# A minibinder against a Bacillales Nudix hydrolase domain

The starting design was a minibinder of 84 residues, set against a Nudix hydrolase domain-containing protein from Bacillales. A structure prediction model produced all the structures and binding outcomes described here; none was measured.

Target sequence: MKHSGRVIILENDHVLLIKRTKKEQVYYVFPGGKAEAGETPEMTAIREAYEELGVQVELETCFFELDFNGVRQFYYLASITGGVLGTGTAEEFTTGEGTYELVWVHIPELGNHPVVPLEVVEKLVK

Starting binder sequence: SLSELFLSVEARFKDKEGEEEEVTIYLKKVGDKYKIVIVYNEDGKEDEVLDILIKAGLKNAEFSLEELLEVLRKNGIKILKVKN

In silico complex, binder last:
């Protein structure tokens, strides 16, 4: 089974998500993605934060793990330590198929947004 | 609202290059039927399954679970798990 690394970045009771709009659907995901060869989940989360968000992060703790979509997923609480938020260069930000937007979502209102996976949202909202 | 999700269907499909991928289809219950909320693949490859579902008329419709599963099977998509 492959693994993925994702970050939970919190600021003023908001969490940073990526809103994707494509093919008549909208969903929100935590920044992150699948590991490259030889990466730990931590290395993956840090690399993906840079690629997708344009930032350097420090991981604090693994907030949640689950098997989802055929992948073992690791979610880390993280803080931004450098870079410029919104300057990510990930391929999906440059394709013509749909849109990716960085969105700060008020944590108590997460249940009103189609965030994937639901299990992480349920843990974060309580 | 995610609080209204009642089922997810996990399935396996082959992408355009023949690589096996997994998709998760989130459904909400509408009366005795279901409606698609989100179709998701970790790598953003859900478009291939979305196109199938749109062509079958299911993306914006209400349907029975068996109707969805049949469309998936007819298009070579293997059902792995149905989860509440």
């Amino acid at each position: 089974m492959k693994h993925s690394g994702r970050v939970i970045i919190l600021e003023n009771d908001h969490v940073l998500l990526i809103k994707r709009t494509k093919k008549e659907q909208v969903y929100y995901v935590f920044p992150g993605g699948k590991a490259e060869a030889g990466e730990t989940p931590e290395m993956t989360a840090i690399r993906e934060a840079y690629e997708e968000l344009g930032v350097q992060v420090e991981l604090e703790t693994c907030f949640f793990e689950l098997d989802f979509n055929g992948v073992r997923q690791f979610y880390y609480l993280a803080s931004i330590t450098g870079g410029v938020l919104g300057t990510g260069t990930a391929e999906e930000f440059t394709t013509g198929e749909g849109t990716y937007e960085l969105v700060w979502v008020h944590i108590p209102e997460l249940g009103n947004h189609p965030v994937v996976p639901l299990e992480v949202v349920e843990k974060l909202v309580k | 609202s995610l609080s209204e999700l009642f089922l997810s269907v996990e399935a396996r499909f082959k992408d355009k290059e023949g690589e096996e991928e997994e998709v998760t289809i989130y459904l909400k219950k509408v009366g005795d039927k279901y409606k698609i909320v989100i179709v998701y693949n970790e790598d953003g490859k859900e478009d291939e399954v979305l196109d199938i579902l749109i062509k079958a008329g299911l993306k914006n419709a209400e349907f029975s679970l068996e109707e969805l599963l049949e469309v998936l099977r007819k298009n070579g998509i293997k059902i792995l798990k149905v989860k509440n």

On the binder's strands, T24, Y26, I38 and Y40 lay against a largely nonpolar surface formed by target Y27, V29, F68, P114 and V116. In the loop after the third strand, binder E42 and D43 formed salt bridges with target R6 and K34, respectively. The following helix presented binder E46, D47 and D51 to target K22 and K23.

A script chose the replacements. Each variant was built on the best design so far, the incumbent, and compared with it. Below, target residues are always labelled as such, and all others belong to the binder.

## The strand face

E10F, in the first strand, ranked better than the starting design. The glutamate had made no lasting contact with the target, whereas the phenylalanine rested against target F68. An aromatic ring can shield another from water without bringing a charge into the interface, which probably explained the gain. This variant became the incumbent.

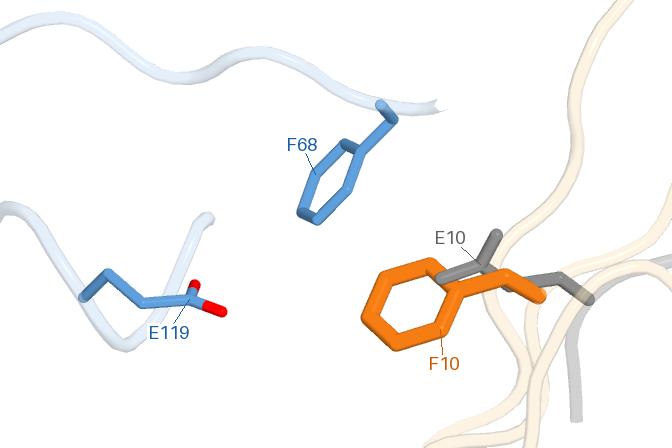
E10F is shown with target F68 and E119, with the old side chain in gray, the new one in orange and the target's residues in blue. Here and below, any dashes link polar atoms that lie close in one sampled model; some don't hold up in repeat predictions, and the text doesn't count them.

I38T, in the third strand, left the ranking about the same. Isoleucine had touched target Y27 and P114; threonine, in a shifted pose, touched target Y27 and V116. Both side chains branch at the beta carbon, and the smaller one may have preserved enough packing. The incumbent kept I38.

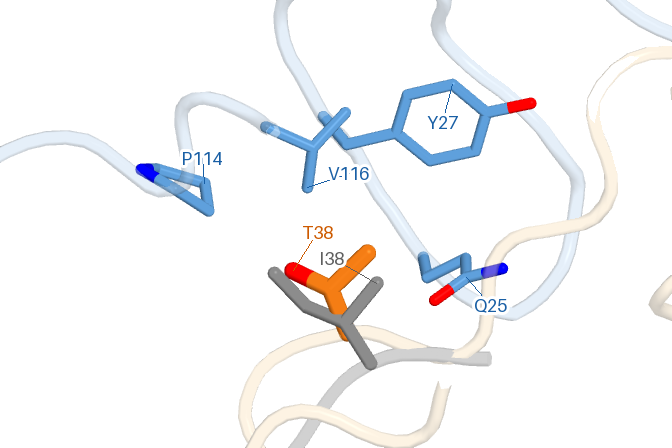
I38T is shown with target Q25, Y27, P114 and V116.

## The acidic loop and the helix

Together, E42R in the loop and I54V in the helix decreased predicted affinity. E42 had formed a hydrogen bond with target S4 and a salt bridge with target R6. Arginine kept the backbone hydrogen bonds to target R6 and R20, but lost those side-chain interactions and brought a positive charge near target K34. The shorter valine all but lost isoleucine's contact with target E24. Either change could have been responsible, and neither was kept.

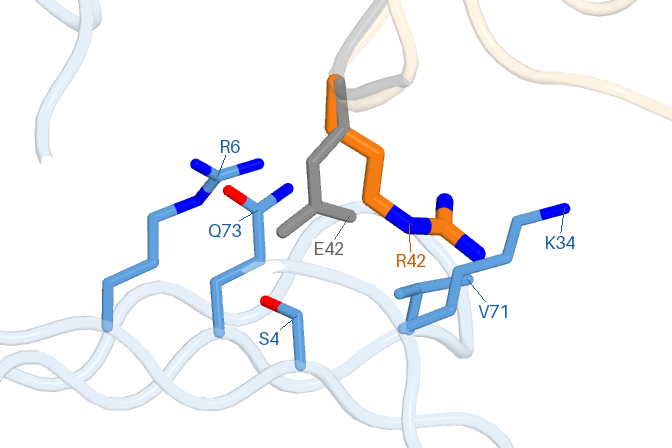
E42R is shown among target S4, R6, K34, V71 and Q73.

The helix replacement E46Y ranked lower than the incumbent. Glutamate had paired with target K22 and hydrogen-bonded to target Q25 and Y27. Tyrosine instead bonded to the backbone of target K22 and leaned on target Q25, and the binder shifted. A bulky neutral ring apparently could not stand in for a carboxylate that served both charged and polar partners, so E46 stayed.

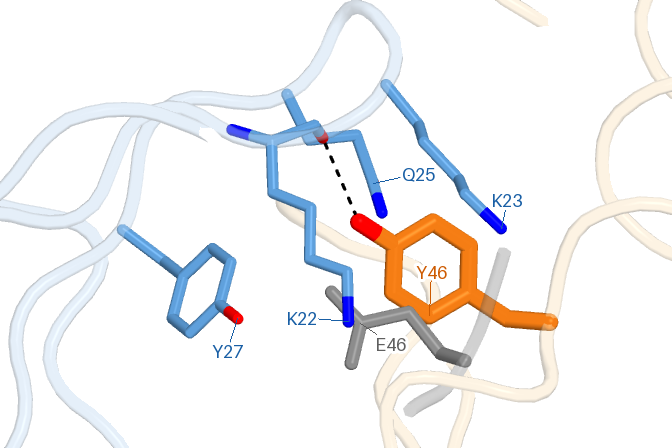
E46Y appears beside target K22, K23, Q25 and Y27.

F10Y in the first strand, combined with L50E in the helix, was predicted to be harmless but no improvement. Tyrosine preserved the contact with target F68, and its hydroxyl added a hydrogen bond to target E119. Glutamate lay against target Q25, as leucine had. Both replacements may have been neutral, or their effects may have cancelled. The incumbent was unchanged.

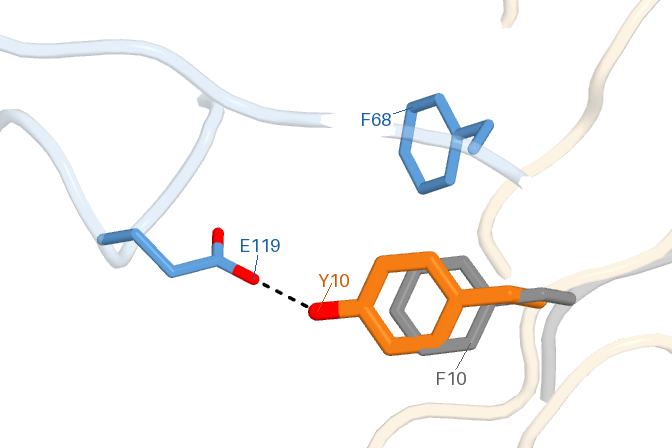
F10Y is shown with target F68 and E119.

## The flanks of the interface

The variant carrying N60R and F63V, both at loop positions beyond the helix, ranked higher. N60 had hydrogen-bonded to target E24 in the starting design but had no stable partner in the incumbent. The longer, positively charged arginine lay along target E24 and formed a salt bridge with it. Position 63 made no persistent target contact before or after. The salt bridge was the more visible explanation, but an effect of V63 within the binder could not be excluded. Both replacements joined E10F in the new incumbent.

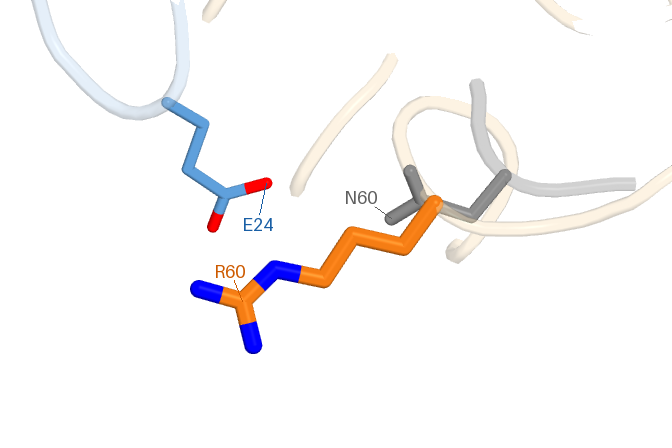
N60R is shown with target E24.

With T24S, in the second strand, predicted affinity decreased sharply. Threonine had touched target F68 and hydrogen-bonded to target N69. Serine still touched the ring but lost the hydrogen bond, despite having a hydroxyl of its own. Threonine's methyl group may have oriented that hydroxyl, and its branching may have steadied the strand. T24 was retained.

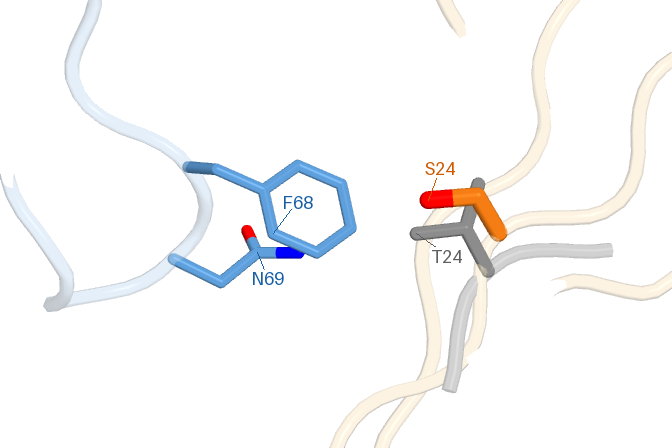
T24S appears next to target F68 and N69.

## The loop facing target R6 and K34

E42K and K59R, in separate loops, together ranked far worse. Lysine at position 42 only grazed the target, giving up the hydrogen bonds to target S4 and Q73, the salt bridge to target R6 and the backbone bonds to target R6 and R20. Arginine at position 59 lost the lysine's bond to the backbone of target E24 and most of its contact with target Q25. Charge reversal in a basic pocket was a plausible cause, though its share could not be separated. The pair was discarded.

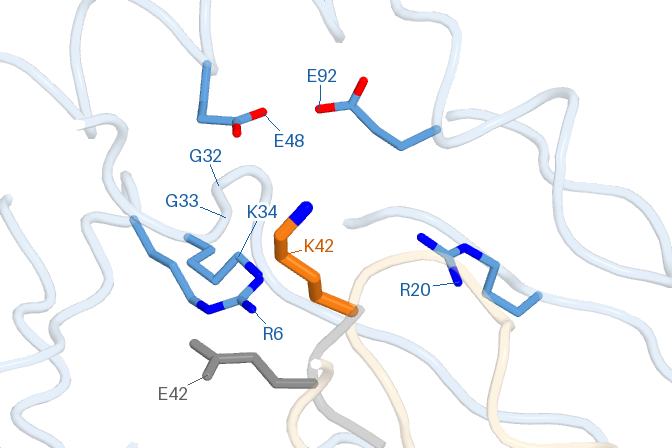
E42K is shown with nearby target residues, including R6, R20 and K34.

D43T, one position along the loop, was predicted to be harmful. Aspartate had both touched target K34 and formed a salt bridge with it, while neutral threonine only touched it. This suggested that the charge mattered beyond simple contact, and D43 stayed.

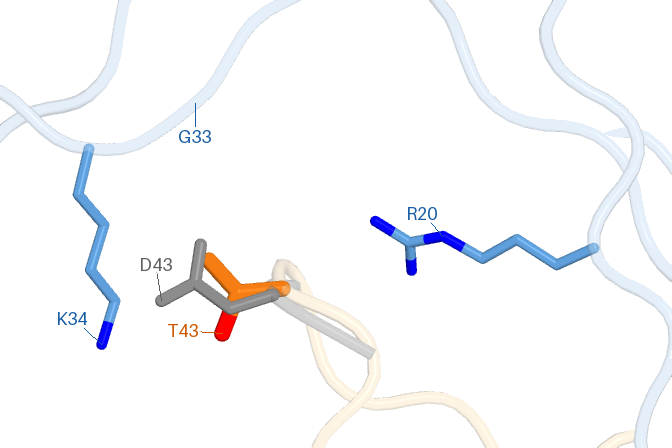
D43T is shown with target R20, G33 and K34.

## Around target K23 to Q25

In the helix, L50D ranked worse and was dropped. Leucine had rested against target K23 and Q25, whereas aspartate scarcely reached the latter. Lysine and glutamine have nonpolar stems beneath their polar tips, which a short carboxylate side chain probably covered poorly. The longer glutamate had been tolerated earlier, but alongside F10Y and in an incumbent whose leucine touched only target Q25.

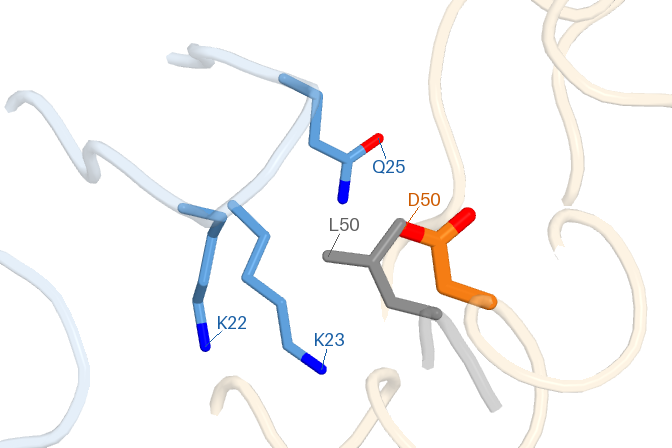
L50D appears with target K22, K23 and Q25.

A variant combining E22I in the second strand with R60E was expected to be a weaker binder. E22 had only brushed target N69 and V71, and isoleucine gained contact with target F68, although T24 lost its own contact with that ring. At position 60, glutamate gave up both the packing and the salt bridge with target E24, as might be expected of like charges. This fitted a useful role for R60 without isolating it, and neither replacement was adopted.

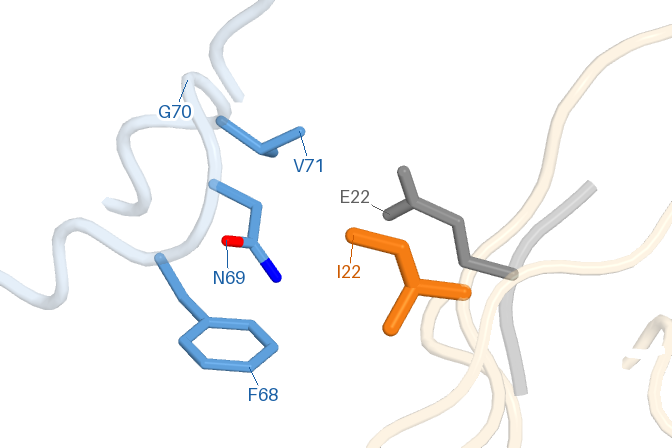
E22I is shown with target F68, N69, G70 and V71.

L50F decreased predicted affinity. The ring lay against target E24 and Q25, where leucine had met target K23 and Q25. Since aspartate had also lost the target K23 contact, reaching that lysine may have mattered more in this incumbent than hydrophobicity alone. Leucine remained.

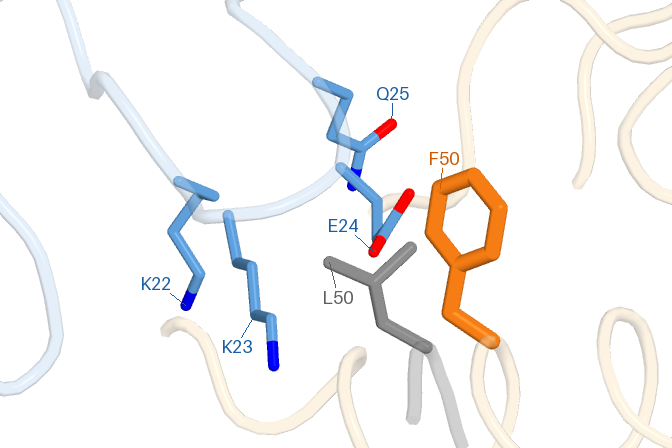
L50F is shown with target K22, K23, E24 and Q25.

## The strands and the pocket around target R6

The strand replacements T24E and V39Q together ranked far lower. Glutamate at position 24 still touched target F68, but lost the hydrogen bond to target N69 and sat near the like charge of target E119. Position 39 kept its backbone hydrogen bond to target Q25. The contacts pointed toward T24E, in keeping with the serine result, although losing a strand-favoring valine could also have contributed. Neither was carried forward.

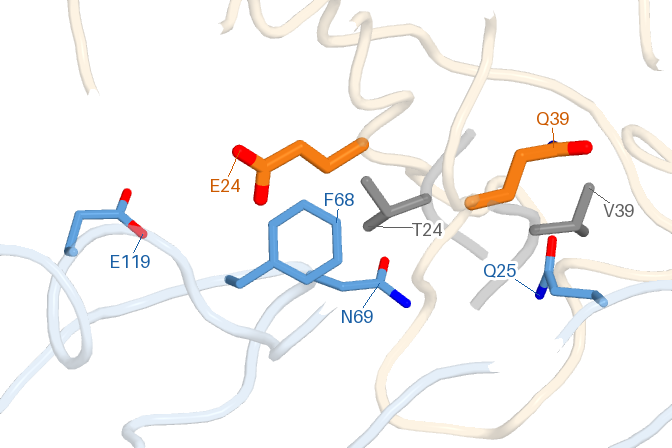
T24E and V39Q are shown with target Q25, F68, N69 and E119.

Pairing E42Y in the loop with I54R in the helix produced a large decrease in predicted affinity. Tyrosine kept the backbone bonds and lay against target K34 and V71, but lost the side-chain bonds to target S4, R6 and Q73. Arginine exchanged isoleucine's packing against target K23 and E24 for a salt bridge to the latter, while D51 lost its bridge to target K23. The new contacts apparently did not repay these losses, and the incumbent stood.

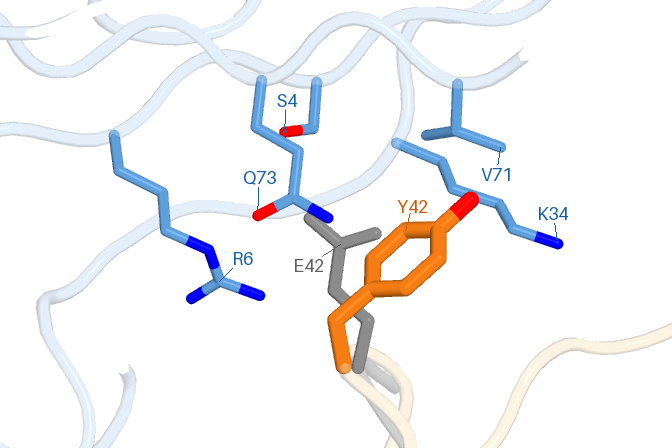
E42Y appears among target S4, R6, K34, V71 and Q73.

T24I with E42S ranked worse. Isoleucine preserved the branching and the contact with target F68, but had no hydroxyl to offer target N69. Serine at position 42 touched target F68 and bonded to target N69, in place of glutamate's whole network around target R6. The decrease was smaller than for T24S alone, which the contacts did not readily explain. Both replacements were set aside.

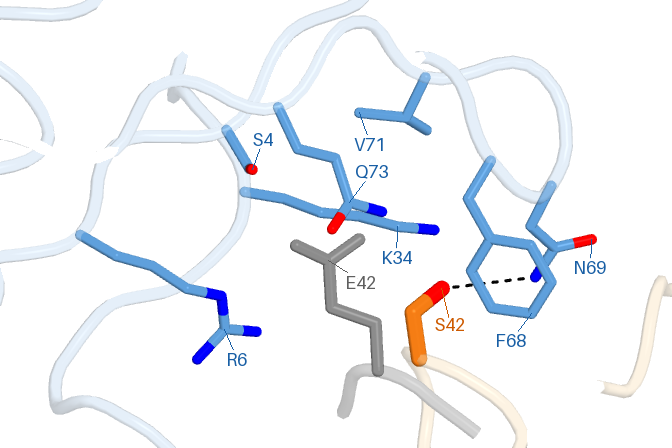
E42S is shown with target residues including R6, F68 and N69.

The variant with E42W and L50W was expected to be a much weaker binder and was not kept. W42 spread across target S4, K34, V71 and Q73, but of glutamate's polar interactions it retained only the backbone bond to target R20. W50 touched target E24 and Q25 and hydrogen-bonded to the latter, while losing leucine's contact with target K23. Added bulk seemed a poor substitute for the original interactions, though the two effects were not separated.

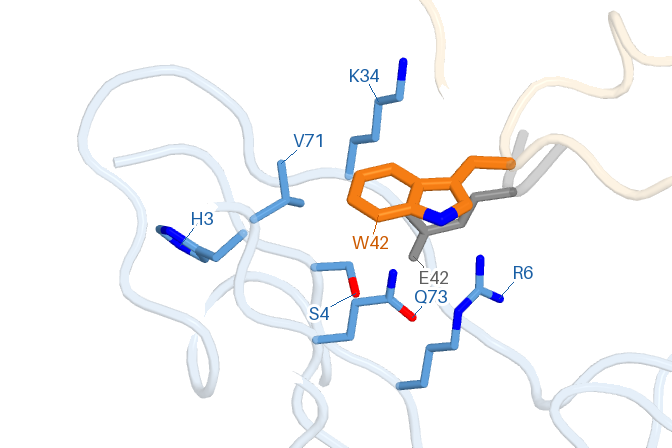
E42W is shown with target H3, S4, R6, K34, V71 and Q73.

## The whole interface

The best design carried E10F, N60R and F63V. It ranked far better than the starting design, and its interface was predicted with confidence. In this complex, F10 rested against target N69 instead of its earlier partner, target F68.

Final binder sequence: SLSELFLSVFARFKDKEGEEEEVTIYLKKVGDKYKIVIVYNEDGKEDEVLDILIKAGLKRAEVSLEELLEVLRKNGIKILKVKN

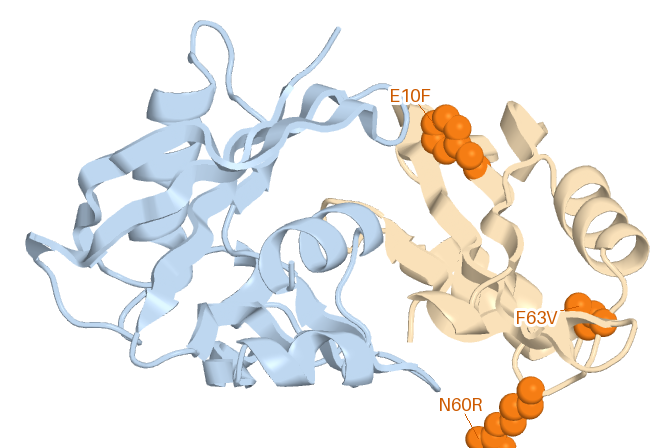
The whole final complex is shown with the target in pale blue, the binder in pale orange and the side chains that differ from the start as orange spheres.

On the strands, the predictions favored an aromatic residue at position 10, near target F68 and N69, and threonine at position 24, which both packed and hydrogen-bonded there. Y26, I38 and Y40 covered the nonpolar surface around target V116; position 38 tolerated threonine, and the two tyrosines were never varied.

Elsewhere, the predictions favored complementary charges: acidic side chains at positions 42, 43 and 46 for target R6, K34 and K22, and probably arginine at position 60 for target E24. The evidence for positions 42 and 60 came only from paired replacements, although every variant that removed E42 ranked lower. Leucine at position 50 suited the stems of target K23 and Q25 better than aspartate or phenylalanine did. Overall, the predictions argued against removing or reversing the paired charges, replacing T24 even with serine, and trading a network of polar bonds for a large ring.